The helical face of this DUF3572 domain-containing protein from Rhodobacterales poses a problem of mixed chemistry. Leucine, isoleucine and phenylalanine side chains lie beside serine, asparagine and charged groups, so a partner must cover hydrocarbon without stranding polar atoms away from water. The partner here is a nanobody, whose recognition loops are called CDR1, CDR2 and CDR3. Every structure and outcome described is computed, and none is measured.

Target sequence: MKNKEYAEVKALEALNWLSKNPDRLADFLHLNGASISDIFERSKDPEFLVFIIEYCLSSDEIAIECSYALSIKPEELMEILSLLPGGDSYNWT

Starting nanobody: QVQLVESGGGLVQPGGSLRLSCAASGSSSNLILMGWYRQAPGEQRESVASMFSGDFTDYADSVKGRFTISRDNAKNTVALQMNSLKPEDTAVYYCHALFITKRSLEDYWGQGTQVTVSS

In silico complex, binder last:
Amino acid sequence: MKNKEYAEVKALEALNWLSKNPDRLADFLHLNGASISDIFERSKDPEFLVFIIEYCLSSDEIAIECSYALSIKPEELMEILSLLPGGDSYNWT
Amino acid sequence: QVQLVESGGGLVQPGGSLRLSCAASGSSSNLILMGWYRQAPGEQRESVASMFSGDFTDYADSVKGRFTISRDNAKNTVALQMNSLKPEDTAVYYCHALFITKRSLEDYWGQGTQVTVSS
Repeated sequence: MKNKEYAEVKALEALNWLSKNPDRLADFLHLNGASISDIFERSKDPEFLVFIIEYCLSSDEIAIECSYALSIKPEELMEILSLLPGGDSYNWT
Repeated sequence: QVQLVESGGGLVQPGGSLRLSCAASGSSSNLILMGWYRQAPGEQRESVASMFSGDFTDYADSVKGRFTISRDNAKNTVALQMNSLKPEDTAVYYCHALFITKRSLEDYWGQGTQVTVSS
């Protein structure tokens, strides 16, 4: 319970980081085939935070940038992903 | 508490212009995006234009080239310049903002301002 809440807070911090970095935000939207209006609709979906963290893990460079912004180690991003709603079901279901 | 204050609606002839403004008060430093939606009678509300805090923008296809969203970061305000207005643009226009508050995403809506394009 506590660990899930920590992961959700960190994923929201990653969204905040994206919102202030136009090049990374554009990259995220293109990879997900999404528009800004889609972001609002998807932000109500518990799996939305998973997409944010998956983007941060999509390359070593992005993982380093994101983890620096979140004041965490890059390897913690995988732990965060596993704790988010829907984050661990990808490989097992 | 975040409040959105809209201004600038009204009646205009086809081909005319209006400028809408929306200011967010009670501010959080965690603004994610602000933008505009519209709803005509008997229709679903639709996105018109949106801007992220880092100035990334998106527009509905029906308004591209005619509408421009802009932002004053110092005031947490967003404006919508609407040019070459058509009768089809007649709707109630709503300001929308998405914030991160402590542990959640929260959205806020203005009361709406009427835009009427009629000869």

Numbering runs sequentially along each chain and follows no antibody scheme. All substitutions are in the binder, and each mutant is built on and compared with the baseline, the best design so far.

## Mutant 1: Ile100Met

The short version for Ile100Met: likely worse binding. In CDR3, Ile100 rests against target Leu12 and Asn16. Methionine keeps both and also reaches target Glu13, while binder Tyr37 meets target Phe40. The added contacts do not explain the decline, though a flexible chain may cost more to order than a branched one.

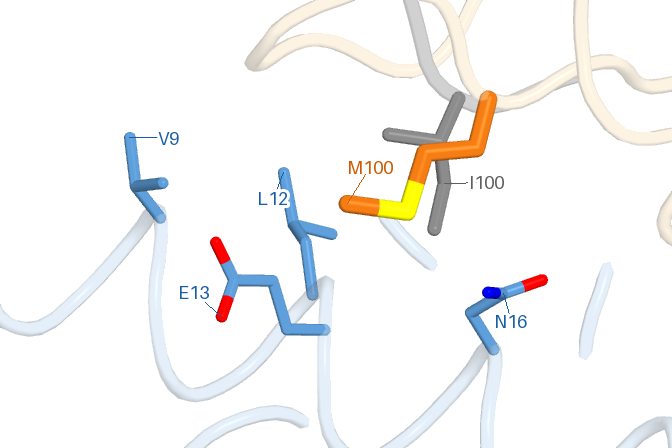
Ile100Met is shown with the old side chain in gray, the new one in orange, and target Val9, Leu12, Glu13 and Asn16 in blue. Only one of the repeated predictions is pictured each time, with dashes for its possible hydrogen bonds; only those that persist from model to model count as bonds in the text.

## Mutant 2: Phe52Ala and Leu98Glu

Given Phe52Ala and Leu98Glu, the nanobody will likely bind the target better. The CDR2 phenylalanine lies against target Ser19, Leu25, Ile36 and Ile39, whereas alanine only grazes the first three. In CDR3, Leu98 has no lasting contact, but glutamate leans on target Phe40. Binder Leu33 also gains target Ile36. Removing the ring may let its neighbors settle, although neither substitution can be credited alone. Both enter the baseline.

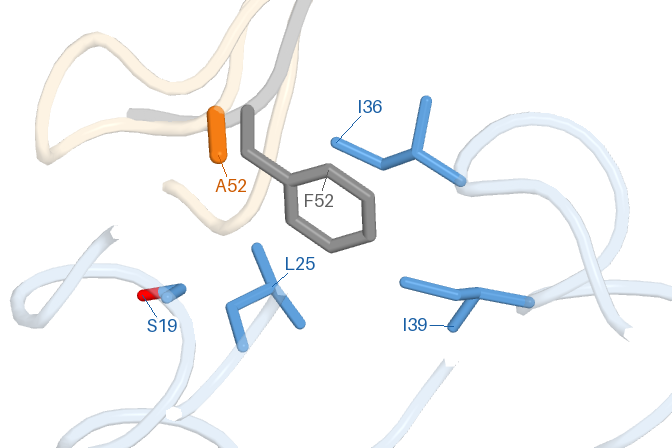
Phe52Ala is shown with target Ser19, Leu25, Ile36 and Ile39.

## Mutant 3: Phe56Trp and Glu106His

For the mutant with Phe56Trp and Glu106His, predicted affinity declines sharply. Phe56 in CDR2 covers a nonpolar patch made of target Pro22, Leu25, Ala26, Leu29 and Ile36, while Glu106 in CDR3 merely brushes target Phe40. The mutant cannot be placed reliably on the target, so its contacts are unknown. The indole may be too large for the patch, but the histidine could also be responsible.

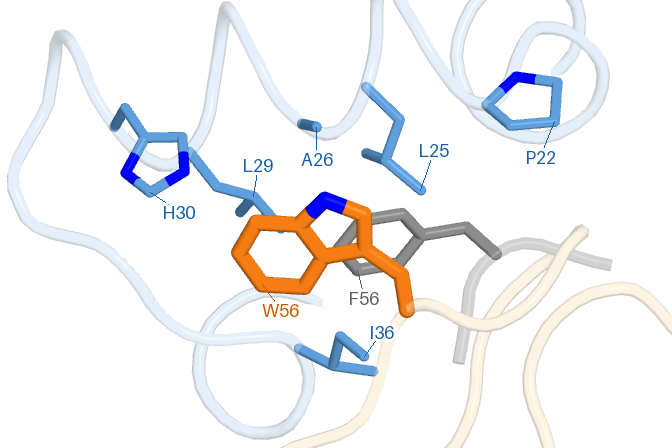
Phe56Trp is shown with target Pro22, Leu25, Ala26, Leu29, His30 and Ile36.

## Mutant 4: Ser50Arg and Arg103Tyr

With Ser50Arg and Arg103Tyr, the modelled grip on the target loosens. Ser50 in CDR2 skims target Ile36 and Ser37, whereas arginine lies on target Phe40 and forms a salt bridge with Glu41. In CDR3, tyrosine gives up the salt bridge from Arg103 to target Glu5 and makes only faint contact there. The nanobody shifts, and binder Ile32, Leu33 and Phe56 change partners. The new ion pair apparently fails to repay this rearrangement.

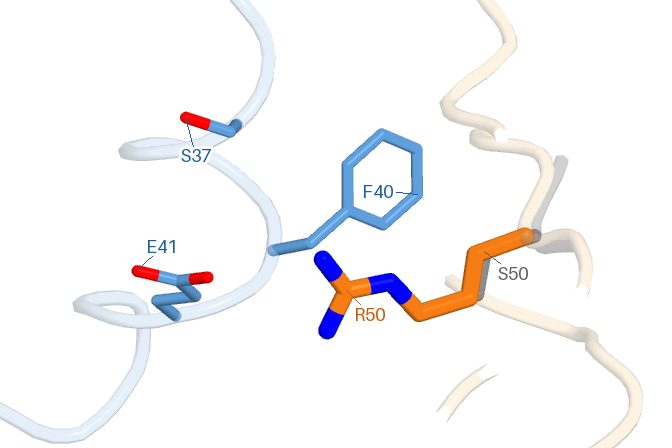
Ser50Arg is shown with target Ser37, Phe40 and Glu41, the old binder laid onto the new pose.

## Mutant 5: Phe56Leu

With Phe56Leu installed, the nanobody is expected to prove a superior binder. Leucine lets go of target Leu29 but retains Pro22, Leu25, Ala26 and Ile36, and binder Leu31 gains a backbone hydrogen bond to target Lys20. A smaller aliphatic group may fit this patch more comfortably than a flat ring. Leu56 is carried forward.

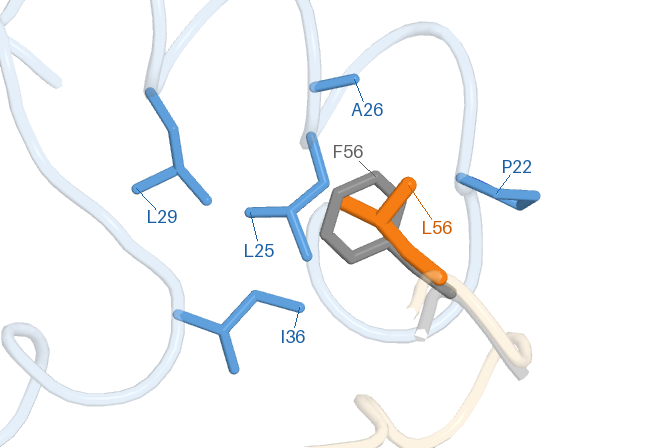
Phe56Leu is shown with target Pro22, Leu25, Ala26, Leu29 and Ile36.

## Mutant 6: Leu56Val and Ser104Met

If the binder undergoes Leu56Val and Ser104Met, its complex is predicted to form less readily. Valine no longer reaches target Ala26, while position 104 in CDR3 hardly meets target Leu12 as either serine or methionine. Framework Trp109 gains contact with target Phe40. The shortened side chain at 56 is a plausible cause, though this pair alone cannot establish it.

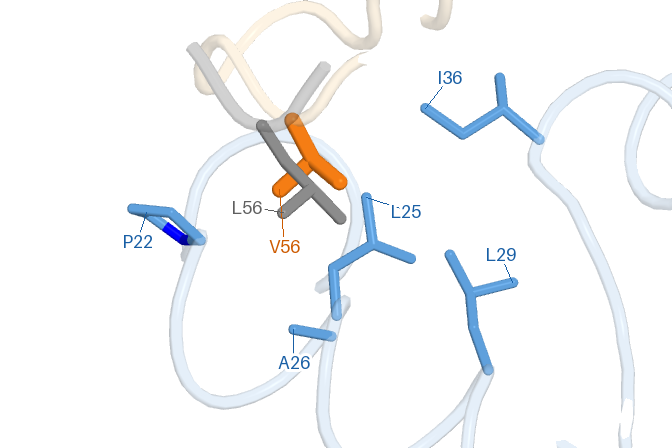
Leu56Val is shown with target Pro22, Leu25, Ala26, Leu29 and Ile36.

## Mutant 7: Arg103Gly

The short version for Arg103Gly: likely no change in binding. Arginine pairs with target Glu5 and rests on Val9, whereas glycine only grazes target Val9 and Leu12. Binder Asp58 also loses its hydrogen bond to the backbone of target Ile36. The salt bridge seems to contribute little, perhaps because water solvates the separate charges about as well.

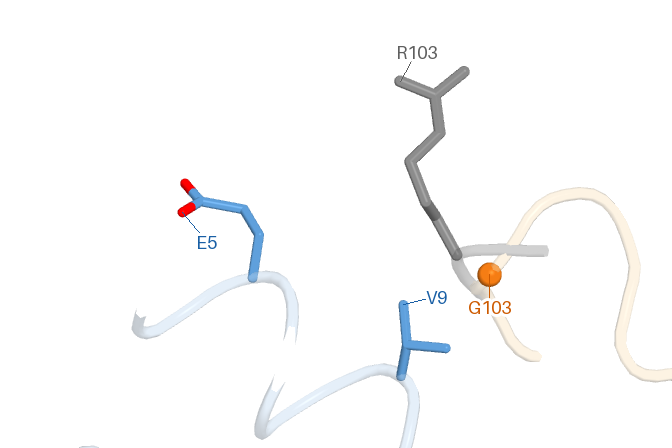
Arg103Gly is shown with target Glu5 and Val9.

## Mutant 8: Ser53Thr

If the binder is given Ser53Thr, it will likely bind the target worse. Ser53 in CDR2 sits against target Ser19 and Lys20 and shares a backbone-to-backbone hydrogen bond with the former. Threonine still bonds to that backbone and adds target Pro22, but the bond from binder Leu31 to target Lys20 disappears. The extra methyl group may disturb a closely fitted polar region.

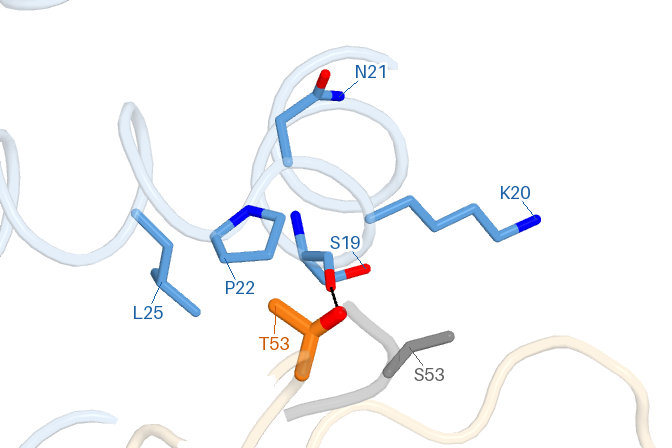
Ser53Thr is shown with target Ser19, Lys20, Asn21, Pro22 and Leu25.

## Mutant 9: Arg103Ile

For the Arg103Ile mutant, computed affinity holds steady. Isoleucine preserves the contact with target Val9 but cannot pair with Glu5, and binder Asp58 again loses its bond to target Ile36. Since glycine fares about the same, neither the charge nor the packing at 103 appears essential.

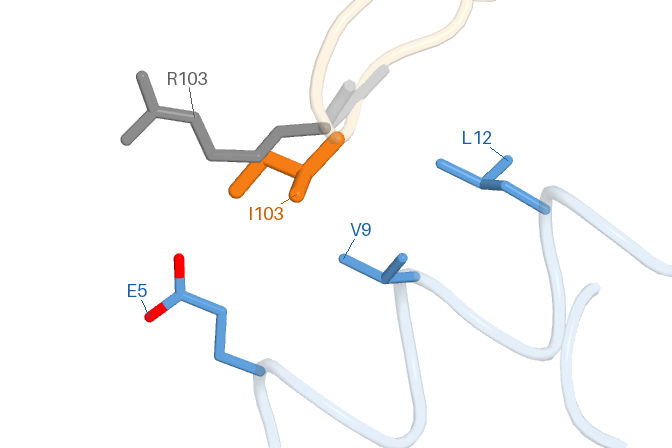
Arg103Ile is shown with target Glu5, Val9 and Leu12.

## Mutant 10: Ile100Val

The predicted grip of the Ile100Val mutant loosens. Valine, one carbon smaller, still meets target Leu12 and Asn16. Some contacts appear elsewhere, but backbone hydrogen bonds from binder Leu31 to target Lys20 and from binder Gly54 to target Ser19 are lost. Taken with the methionine result, this suggests that the particular shape of isoleucine helps seat the binder.

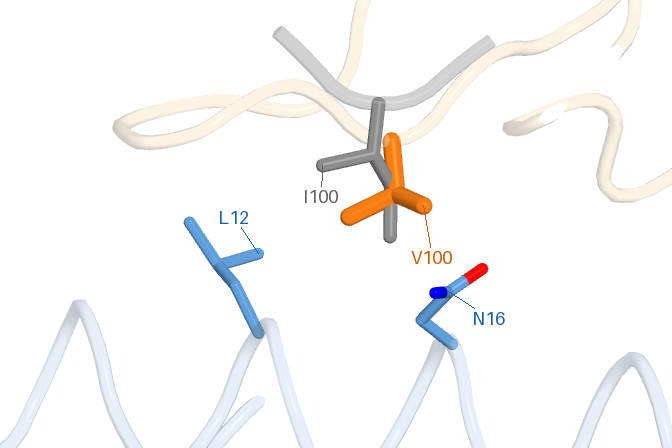
Ile100Val is shown with target Leu12 and Asn16.

## Mutant 11: Leu56Val

With Leu56Val installed alone, the nanobody is expected to be an inferior binder. As in mutant 6, contact with target Ala26 is lost and binder Trp109 meets target Phe40, so the decline does not require Ser104Met. The patch seems to favor an intermediate size, with more reach than valine and less bulk than phenylalanine.

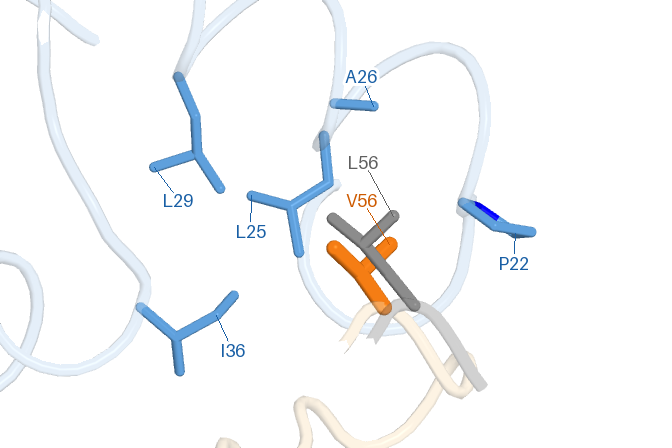
Leu56Val is shown beside target Pro22, Leu25, Ala26, Leu29 and Ile36.

## Mutant 12: Ile100His

If the binder undergoes Ile100His, its complex is predicted to form far less readily. Histidine keeps target Asn16 but abandons Leu12. Despite new hydrogen bonds elsewhere, binder Leu31 and Gly54 lose their backbone bonds, and binder Asp107 leaves target Phe40. A polar ring is probably a poor replacement for branched hydrocarbon against a leucine.

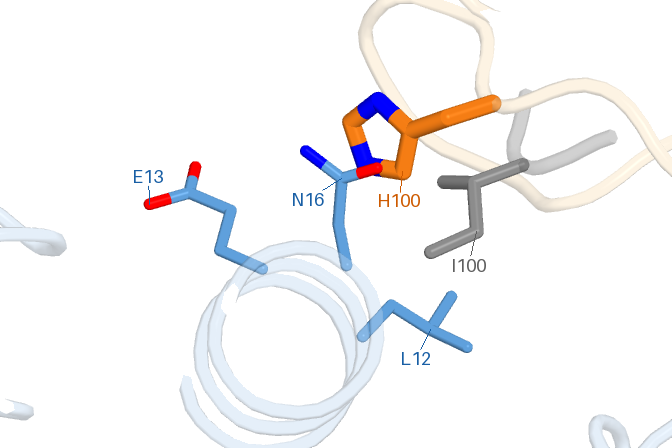
Ile100His is shown with target Leu12, Glu13 and Asn16.

## Mutant 13: Ala52Phe and Arg103Tyr

The short version for Ala52Phe with Arg103Tyr: likely much worse binding. Where alanine makes only light contact, the restored ring presses on target Leu15, Ser19, Ile39 and Phe40. Tyrosine at 103 exchanges target Glu5 and Val9 for Tyr6. The nanobody moves, and its Leu33 loses target Ile36. Crowding at 52 would agree with mutant 2, but both mutants containing Tyr103 shift and decline, so the cause remains unresolved.

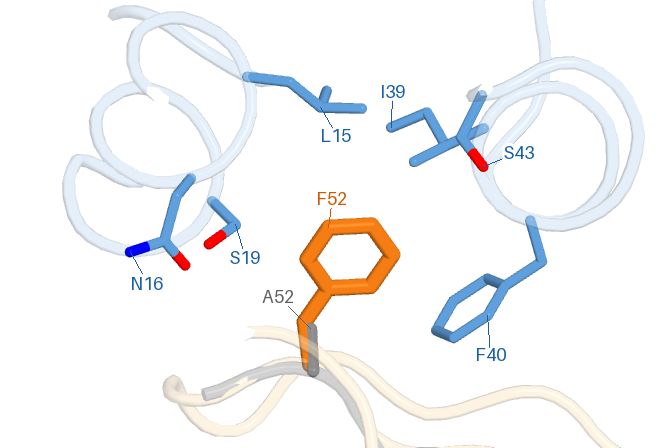
Ala52Phe is shown with target Leu15, Asn16, Ser19, Ile39, Phe40 and Ser43, the old binder laid onto the new pose.

## Mutant 14: Ser29Ile and Leu33Gly

Given Ser29Ile and Leu33Gly, both in CDR1, the nanobody will likely bind the target worse. Position 29 has no persistent contact before or after. Leu33 covers target Ile36 and Ile39, whereas glycine leaves both and scarcely reaches Phe40. Lost hydrophobic packing is the likelier explanation, although the substitutions are not tested separately.

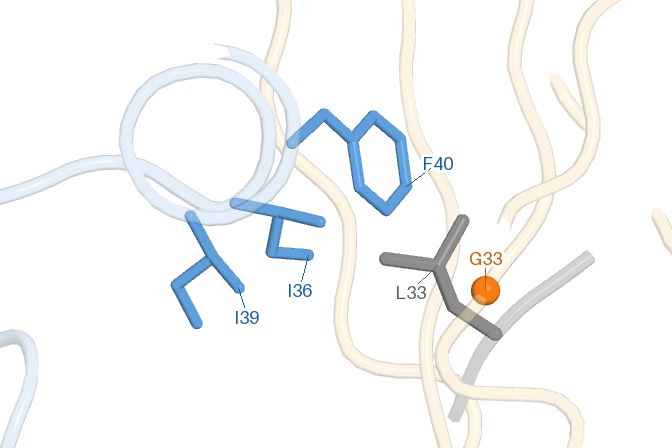
Leu33Gly is shown with target Ile36, Ile39 and Phe40.

## Mutant 15: Asp107Glu

For the Asp107Glu mutant, predicted affinity improves. Either acid at this CDR3 position lies against target Phe40. Elsewhere, binder Ile32 gains target Leu15, while binder Asp58 loses its bond to target Ile36. The extra methylene may offer the ring more nonpolar surface and leave the carboxylate freer to reach water, though the contacts do not settle this. Glu107 joins the baseline.

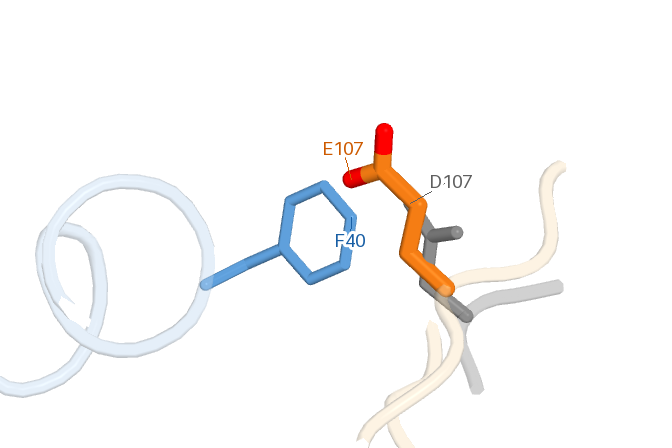
Asp107Glu is shown with target Phe40.

## Mutant 16: Leu105Phe

The modelled grip of the Leu105Phe mutant loosens greatly. In the baseline, this CDR3 leucine rests on target Phe40. Phenylalanine instead reaches target Leu12, Leu15, Ser43, Phe48 and Leu49. Meanwhile, binder Ser29 loses the backbone hydrogen bonds it makes in this baseline to target Asn16 and Lys20, and binder Ile32 leaves target Leu15. The ring may win its broader contact at the expense of CDR1.

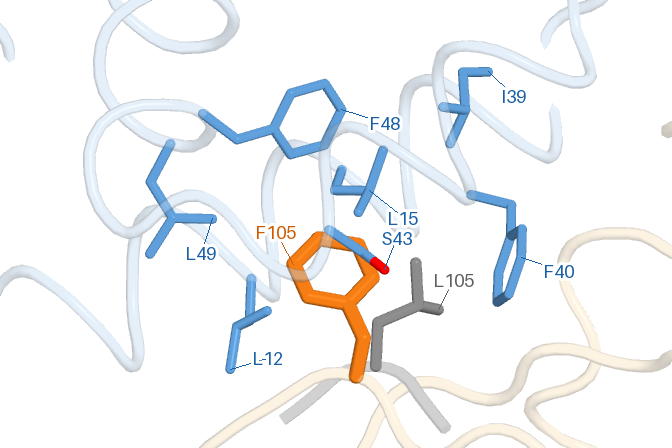
Leu105Phe is shown with target Leu12, Leu15, Ile39, Phe40, Ser43, Phe48 and Leu49.

## The resulting design

The best design is mutant 15, which carries Phe52Ala, Phe56Leu, Leu98Glu and Asp107Glu. It is predicted to bind far better than the starting nanobody, and its interface is modelled with confidence.

Final sequence: QVQLVESGGGLVQPGGSLRLSCAASGSSSNLILMGWYRQAPGEQRESVASMASGDLTDYADSVKGRFTISRDNAKNTVALQMNSLKPEDTAVYYCHAEFITKRSLEEYWGQGTQVTVSS

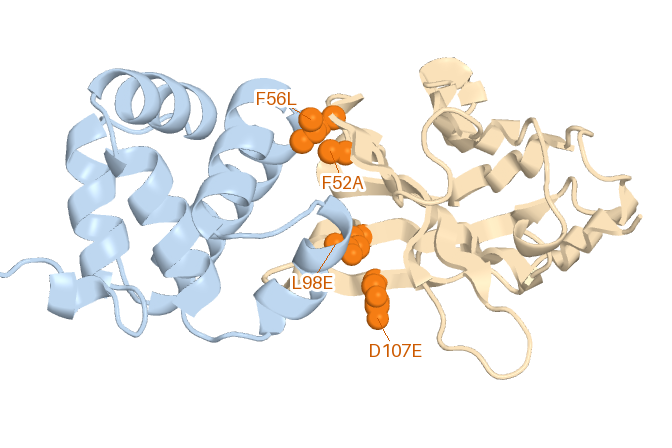
The whole final complex is shown with the target in pale blue, the binder in pale orange, and side chains that differ from the start as orange spheres.

## What the target asks of a binder

The predictions favor medium-sized aliphatic side chains on the nonpolar patches: binder Leu56 on target Pro22, Leu25, Ala26 and Ile36, binder Ile100 on target Leu12 and Asn16, and probably binder Leu33 on target Ile36 and Ile39. Target Phe40 is met by binder Leu105, Glu107 and Glu98, the last supported only in combination with a small alanine at 52.

Along the polar stretch of target Asn16, Ser19 and Lys20, the favored design makes backbone hydrogen bonds through Ser29, Ser53 and Gly54, with its Ile32 packed alongside. The salt bridge from binder Arg103 appears dispensable.

The predictions disfavor valine at binder position 56, threonine at 53, phenylalanine at 105, and methionine, valine or histidine at 100. Glycine at 33, arginine at 50 and aromatic rings such as Phe52, Trp56 and Tyr103 are suspect, though only from paired substitutions. On this surface, predicted binding benefits more from side chains that fit without unsettling the neighboring loops than from those that touch the most target residues.